# Fitting a minibinder to bacterial dihydrofolate reductase

A tryptophan stands out at this site on bacterial dihydrofolate reductase, sharing a helix with a tyrosine and a phenylalanine. Around this aromatic group lie strands, other helices and loops bearing several acidic residues. The binder is a small helical protein of 63 residues.

Target sequence: MGKIKLQVQISLDGFIAGPAGEMDWVVSEWDRELKDYVGALMEGVDHILLGRKLAEGFIPYWAANASEEGAAFMNETRKTVFSRTLRDSPWKDVVVEQGNAGAKIRTVKESSKKDLIVYGGADFASSLVAEGLIDEFFLMVNPTILGRGLSIFEKNRELYLLEASEAKTFGCGITVLHYGLKN

Starting binder: DEEDFLDSKSVRDYLAAFNAMFSENPSPLKKFNKLMNSPEVKGMSRKEAVRYIAKKLFGIDVD

Computed backbone of the complex, before any changes:
Amino acid sequence: MGKIKLQVQISLDGFIAGPAGEMDWVVSEWDRELKDYVGALMEGVDHILLGRKLAEGFIPYWAANASEEGAAFMNETRKTVFSRTLRDSPWKDVVVEQGNAGAKIRTVKESSKKDLIVYGGADFASSLVAEGLIDEFFLMVNPTILGRGLSIFEKNRELYLLEASEAKTFGCGITVLHYGLKN
Amino acid sequence: DEEDFLDSKSVRDYLAAFNAMFSENPSPLKKFNKLMNSPEVKGMSRKEAVRYIAKKLFGIDVD
């Protein structure tokens, strides 16, 4: 049964964006080791889960930038977009799921031989976190304190215990925290 | 929740949604930041500049 991975850029104090959606605090110059780390993570994944807002930018961007490093994974990997109002996919080879996201995700996990990754957006990721559907967290902690912002943890109504797997600091200043959901 | 997402075009919501694009590959963020600091958006408000760049890089119309 495949595991659901969540990978997000996050500030030291737990925000994924500034109060107005600001992303100018995020480290954009990655060192080679971080690129290799993310590449290795992606090798274990054969399915991308997206909310509709992210899909609207994600899918066309990578299609138009197919020669960029990492674009093959982004374009060729199976994608499911979650949307209650979009009936037919406006994107080639992309499945649109209108039903309950939790029920669909549980079904996909049972049939998957590799892992799945959630890229977001924030509302979609927040819902999955709150439902206990994220098996592994990869928090890319940036060396920034925002003080205020948008969080993926605000919808959480239950205490979830986590188990630490790894913490690794990279030359560009990002520290990746890898935690698993504890049953 | 997904219906609220589909009806919203706010700059904030789209920028927050793009976090994941920046998580797996820094290239979209580099391009966004380069455009934000370029003559193409000189004289625009921040909202105007973000709207312009979102359309240019991602093909998205943002309020």

Every structure and binding outcome here is a computed prediction, with no measurement behind it. Each step mutates the baseline, the best binder so far, and is compared with it.

## Step 1: M21P and E24V

The pair scores about level with the baseline. In binder helix 2, M21 lies against target L54, G57, F58 and Y61, whereas proline only grazes F58 and W62. Valine keeps the contacts of E24 with target M42, M74 and Y119 and adds W62. A loss at one position may offset a gain at the other, but the two are not separated here.

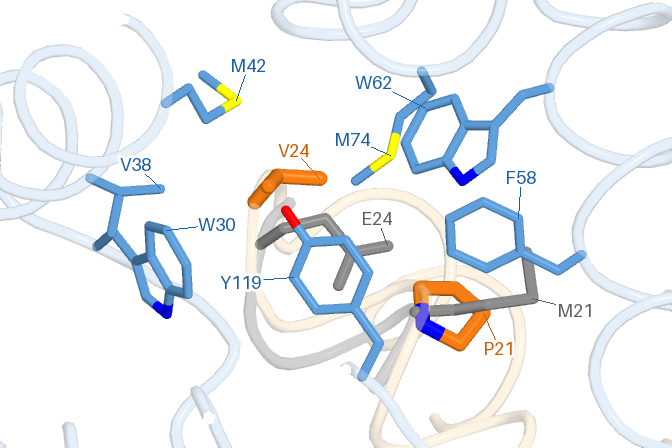
M21P and E24V near target F58, W62, M74 and Y119, with old side chains gray, new ones orange and target residues blue. Dashes in these pictures mark polar contacts in a single prediction; the text goes by what most predictions agree on, which may be fewer bonds.

## Step 2: R46L

This mutation scores below the baseline. R46, in binder helix 4, rests against target E22, and with leucine the binder has no reliable predicted placement. A positive side chain plausibly suits this acidic loop better than a hydrocarbon does.

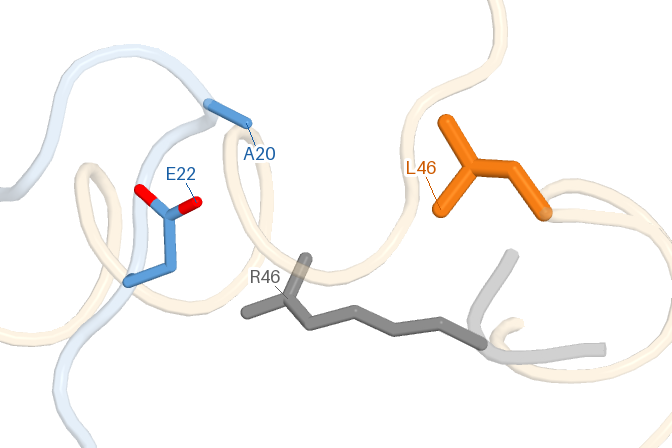
R46L laid onto the baseline pose, near target A20 and E22.

## Step 3: R12L

The score hardly moves. Leucine at this helix 2 position touches target A20 and L150, just as arginine does. Those contacts seem to need only a nonpolar stretch of side chain, which both residues supply.

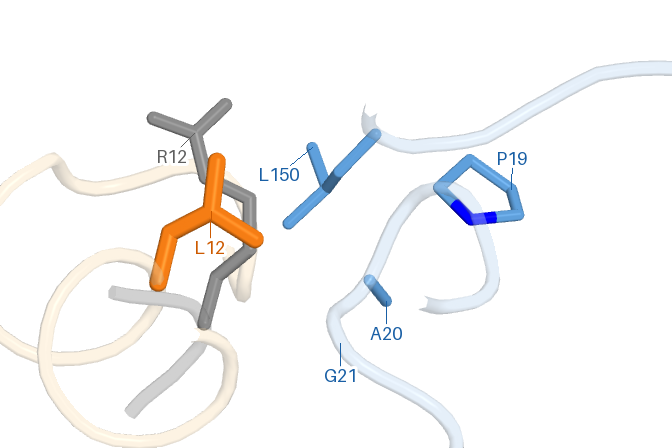
R12L beside target A20 and L150.

## Step 4: F5V and R46M

Together these score below the baseline, and no dependable pose emerges. F5, in binder helix 1, has no stable target contact to lose, while methionine removes the arginine next to target E22. Step 2 makes R46M the likelier cause, though F5V could contribute.

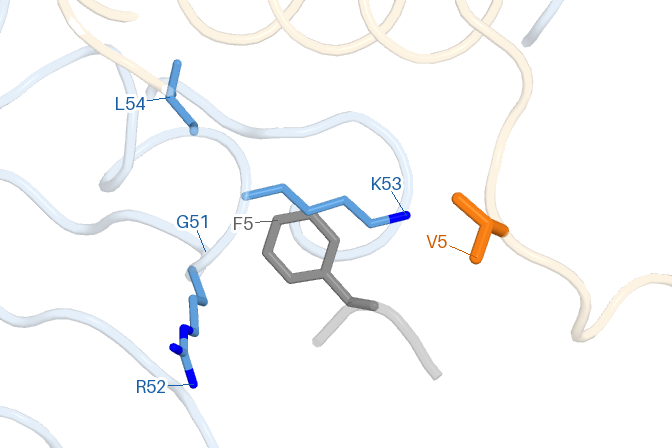
F5V laid onto the baseline pose, near target R52, K53 and L54.

## Step 5: D1S and S27D

The result is roughly a tie. At the binder's N terminus, the hydrogen bond from D1 to target S127 dwindles to a glancing touch. In helix 3, S27 gives up its hydrogen bond to target E68, and aspartate puts like charges close together. Neither bond appears essential.

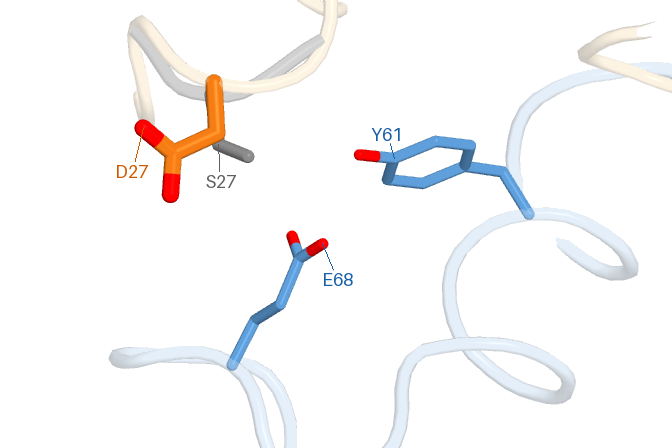
S27D near target Y61 and E68.

## Step 6: F5S and S27K

This variant scores on a par with the baseline. Serine at binder position 5 just brushes target K53. Lysine at 27 leans on target E68 in place of the hydrogen bond, but forms no salt bridge. Opposite charges in proximity do not guarantee a gain.

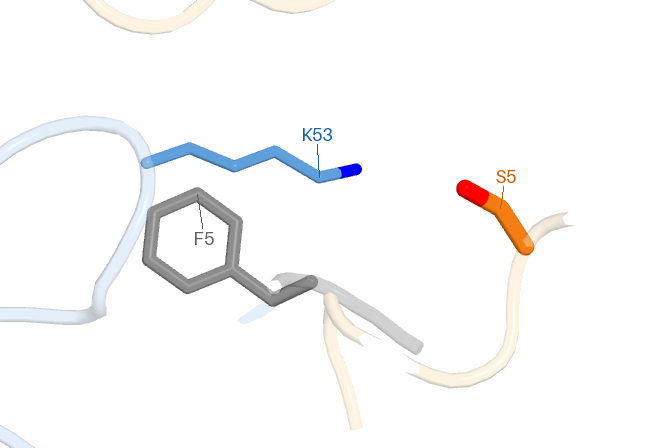
F5S near target K53, with the old binder laid onto the new pose.

## Step 7: L29W

Tryptophan scores below the baseline. L29, in binder helix 3, fits against target loop residues V26 and S28, and the variant cannot be placed with confidence. The large, rigid ring may be too bulky for the space leucine fills.

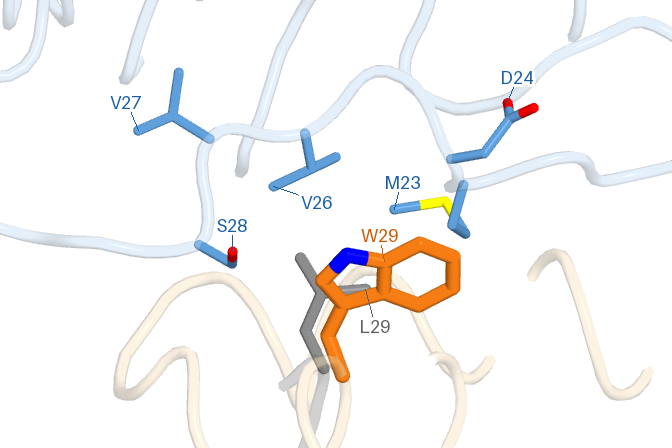
L29W beside target M23, V26 and S28.

## Step 8: F5W and L6N

The score is essentially unchanged. Neither helix 1 position holds a lasting target contact before or after, so these side chains probably contribute little in this pose. Elsewhere, the backbone of binder S8 gains a hydrogen bond to target K53, and binder M21 leaves target G57.

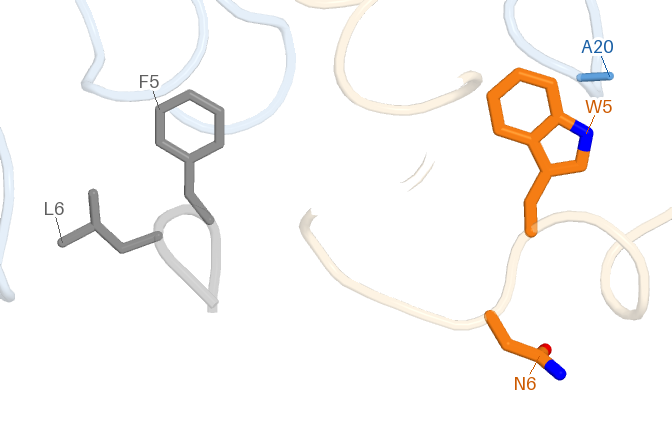
F5W and L6N near target A20, with the old binder laid onto the new pose.

## Step 9: P28A and I60R

The double mutant scores below the baseline and lacks a trustworthy pose. P28, in binder helix 3, sits against target Y61 and W62, while I60, in the C-terminal loop, meets target E56 and G57. Alanine offers the aromatic rings less surface than proline, and arginine replaces a compact hydrophobic group with a long charged one. Either could be responsible.

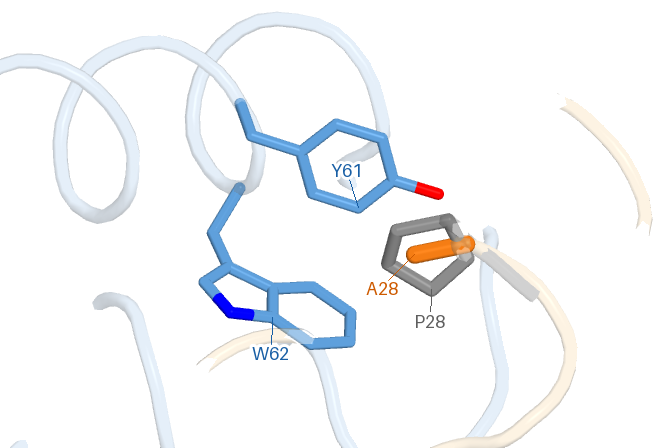
P28A beside target Y61 and W62.

## Step 10: L57H

Histidine scores about the same as the leucine it replaces. At this helix 4 position, both only skim target Y61. The pose shifts, with binder E2 reaching target P19 and R148 and binder F5 reaching target A20, while binder Y14 and S27 lose contacts. The exchanges seem to balance.

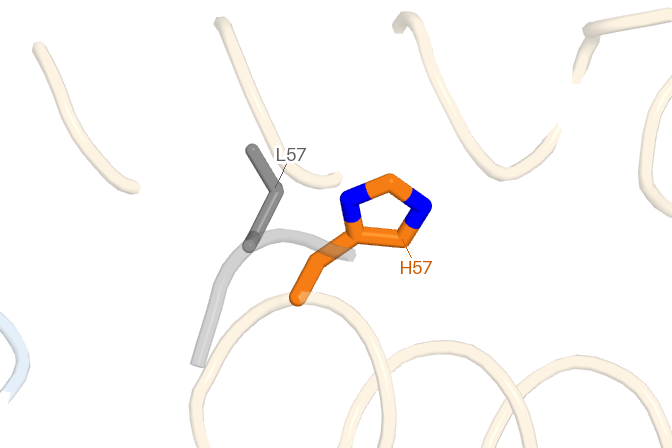
L57H, with no target residue close enough to be drawn.

## Step 11: F5I

There is no clear change in score. Like phenylalanine, isoleucine finds no consistent partner on the target from helix 1, again suggesting a tolerant position. The baseline is still the starting binder.

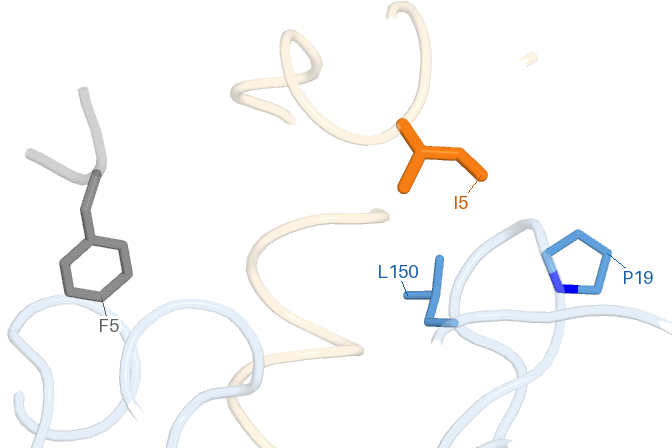
F5I near target P19 and L150, with the old binder laid onto the new pose.

## Step 12: N25S

Serine scores above the baseline, and N25S is carried forward. In the loop between binder helices 2 and 3, it keeps asparagine's hydrogen bond to the backbone of target E69 but no longer touches W62.

The pose shifts: binder F5 and L6 meet target A20 and P19, and binder E2 forms a salt bridge with target R148. The salt bridge from binder D13 to target K53 is among the losses. A smaller side chain may let the binder settle differently, although step 10 brings some of the same contacts without a gain.

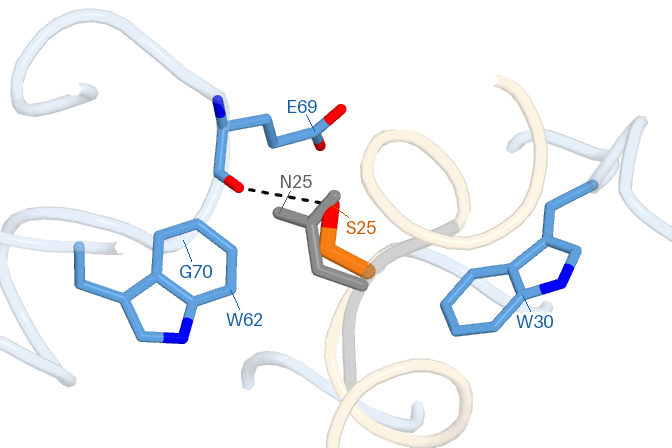
N25S among target W30, W62, E69 and G70.

## Step 13: E24Y and F32Y

These two score above the baseline, and both join it. Binder E24 touches target M42, M74 and Y119 and, in the shifted pose, hydrogen bonds to Y119. Tyrosine instead contacts V38, M42, W62, G70, F73 and M74, and hydrogen bonds to the backbone of G70. A ring plausibly suits this largely hydrophobic pocket better than a carboxylate.

In binder helix 3, Y32 retains phenylalanine's contact with target M23, adds a hydrogen bond to its backbone and reaches target D24. Neither tyrosine is tested alone, so the credit belongs to the pair.

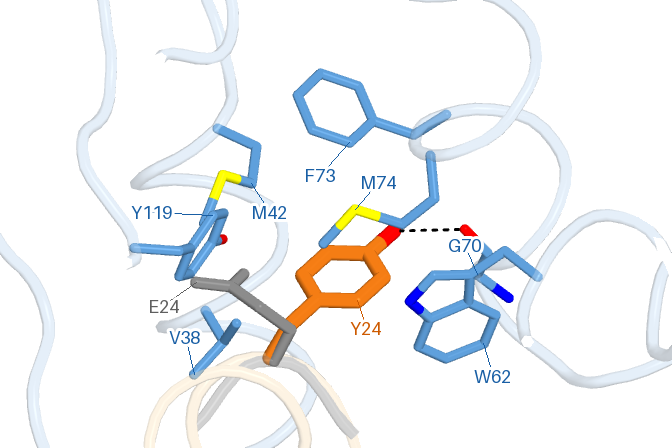
E24Y among target V38, M42, W62, F73, M74 and Y119.

## Step 14: S27K

The new baseline and this variant score much alike. As in step 6, lysine at this helix 3 position trades a hydrogen bond to target E68 for simple contact. With serine, aspartate and lysine all tolerated, charge here seems to matter little.

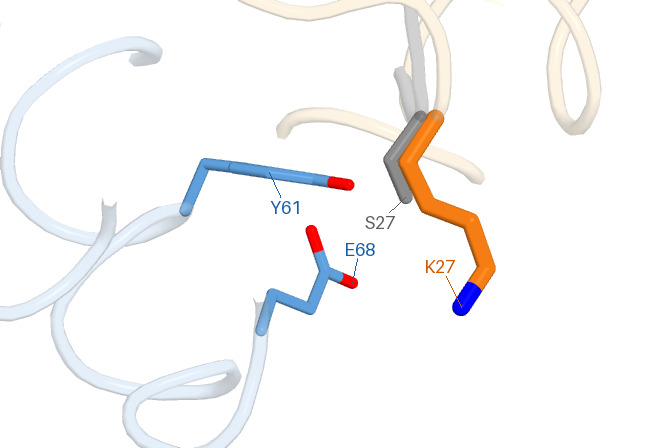
S27K near target Y61 and E68.

## Step 15: E3Q

The score stays about where it was. E3, in binder helix 1, touches target R84, whereas neutral glutamine keeps no regular contact. Binder E2 regains a salt bridge to target R148, lost in step 13, which may compensate.

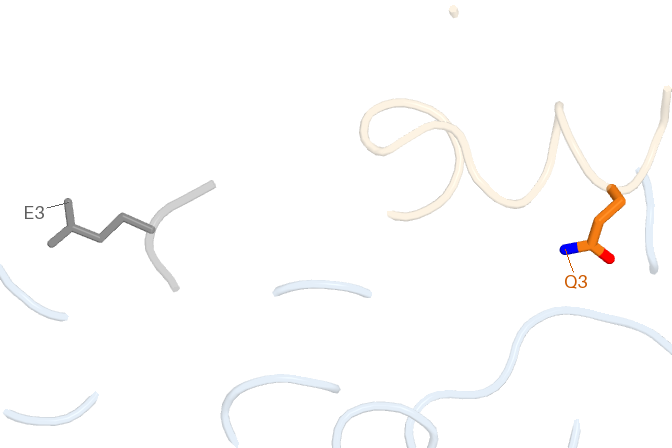
E3Q, with the old binder laid onto the new pose and no target residue close enough to be drawn.

## Step 16: P26L

Leucine scores neither clearly above nor below the baseline. At the start of binder helix 3, proline touches target W30, and leucine extends that contact to S28 and E29. Meanwhile binder Y24 loses target W62 and binder K30 loses target S28. Wider contact at one position need not improve the whole interface.

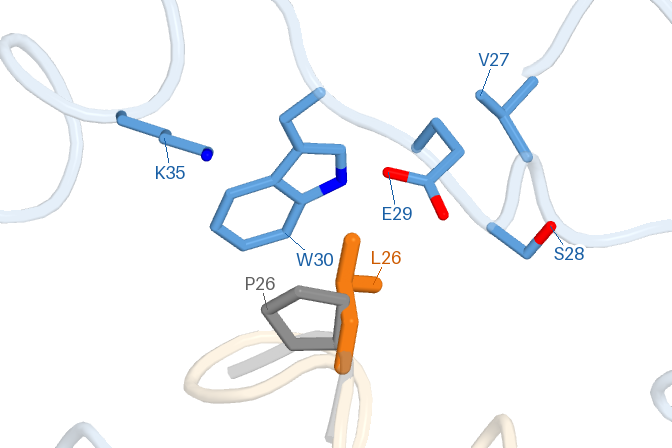
P26L beside target S28, E29 and W30.

## Step 17: E3R

Reversing the charge leaves the score about even. Arginine, like glutamine, loses the helix 1 contact with target R84, and binder E2 again pairs with target R148. The contact from E3 looks dispensable.

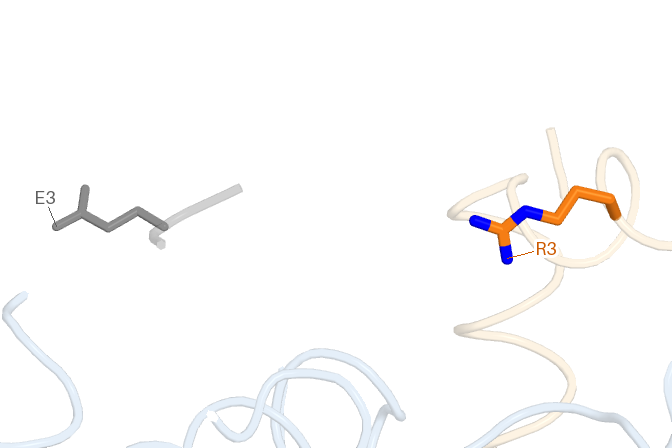
E3R, with the old binder laid onto the new pose and no target residue close enough to be drawn.

## Step 18: F22M

Methionine scores far above the baseline and is kept. Its own contacts do not explain the jump: in binder helix 2, both residues lie against target M23 and hydrogen bond through their backbone to target Q9.

The differences appear nearby. Binder Y14 and A17 reach target F58, and binder L15 reaches target M23. Binder N19 loses target M23, and binder Y24 loses target W62 and its hydrogen bond to G70. A slimmer, more flexible side chain may allow the helix to seat better.

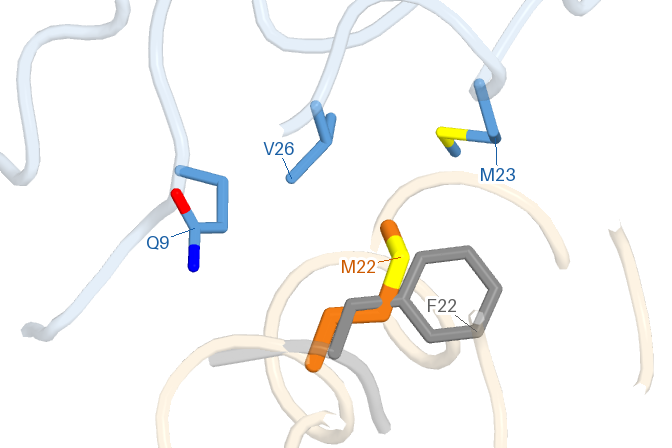
F22M beside target Q9, M23 and V26.

## What this target wants from a binder

The best design carries F22M, E24Y, N25S and F32Y, and scores far above the starting binder with a confidently predicted interface.

Final binder: DEEDFLDSKSVRDYLAAFNAMMSYSPSPLKKYNKLMNSPEVKGMSRKEAVRYIAKKLFGIDVD

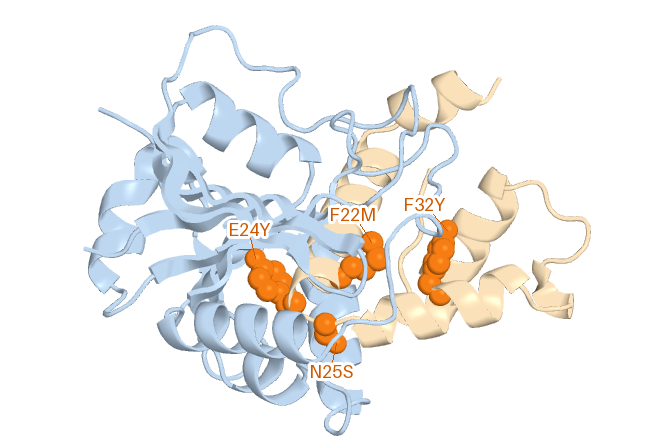
The whole final complex, with the target pale blue, the binder pale orange and side chains that differ from the start as orange spheres.

In the model, binder helix 2 carries much of the interface. N19, M22 and S23 hydrogen bond to the target's Q7 to Q9 strand, largely through backbone atoms, while Y14, A17 and M21 lie against target F58. On helix 3, binder P28 meets target Y61 and W62, and binder K30 and K31 form salt bridges with target E29 and E68. These features are mostly untested individually.

The predictions favor flexible methionine over phenylalanine at binder position 22 and small, polar serine over asparagine at 25. They also favor tyrosines at 24 and 32 as a pair, the first ending up against target M42, M74, I117 and Y119 and the second against target M23. They support keeping leucine at 29 and arginine at 46, which finally pairs with target D24 on the acidic loop.

The changes to avoid, by the same predictions, are a bulky ring at binder position 29, a neutral hydrophobic residue at 46, and P28A together with I60R. The substitutions tried at binder positions 1, 3, 5, 6, 12, 26, 27 and 57 offer no clear gain in predicted binding.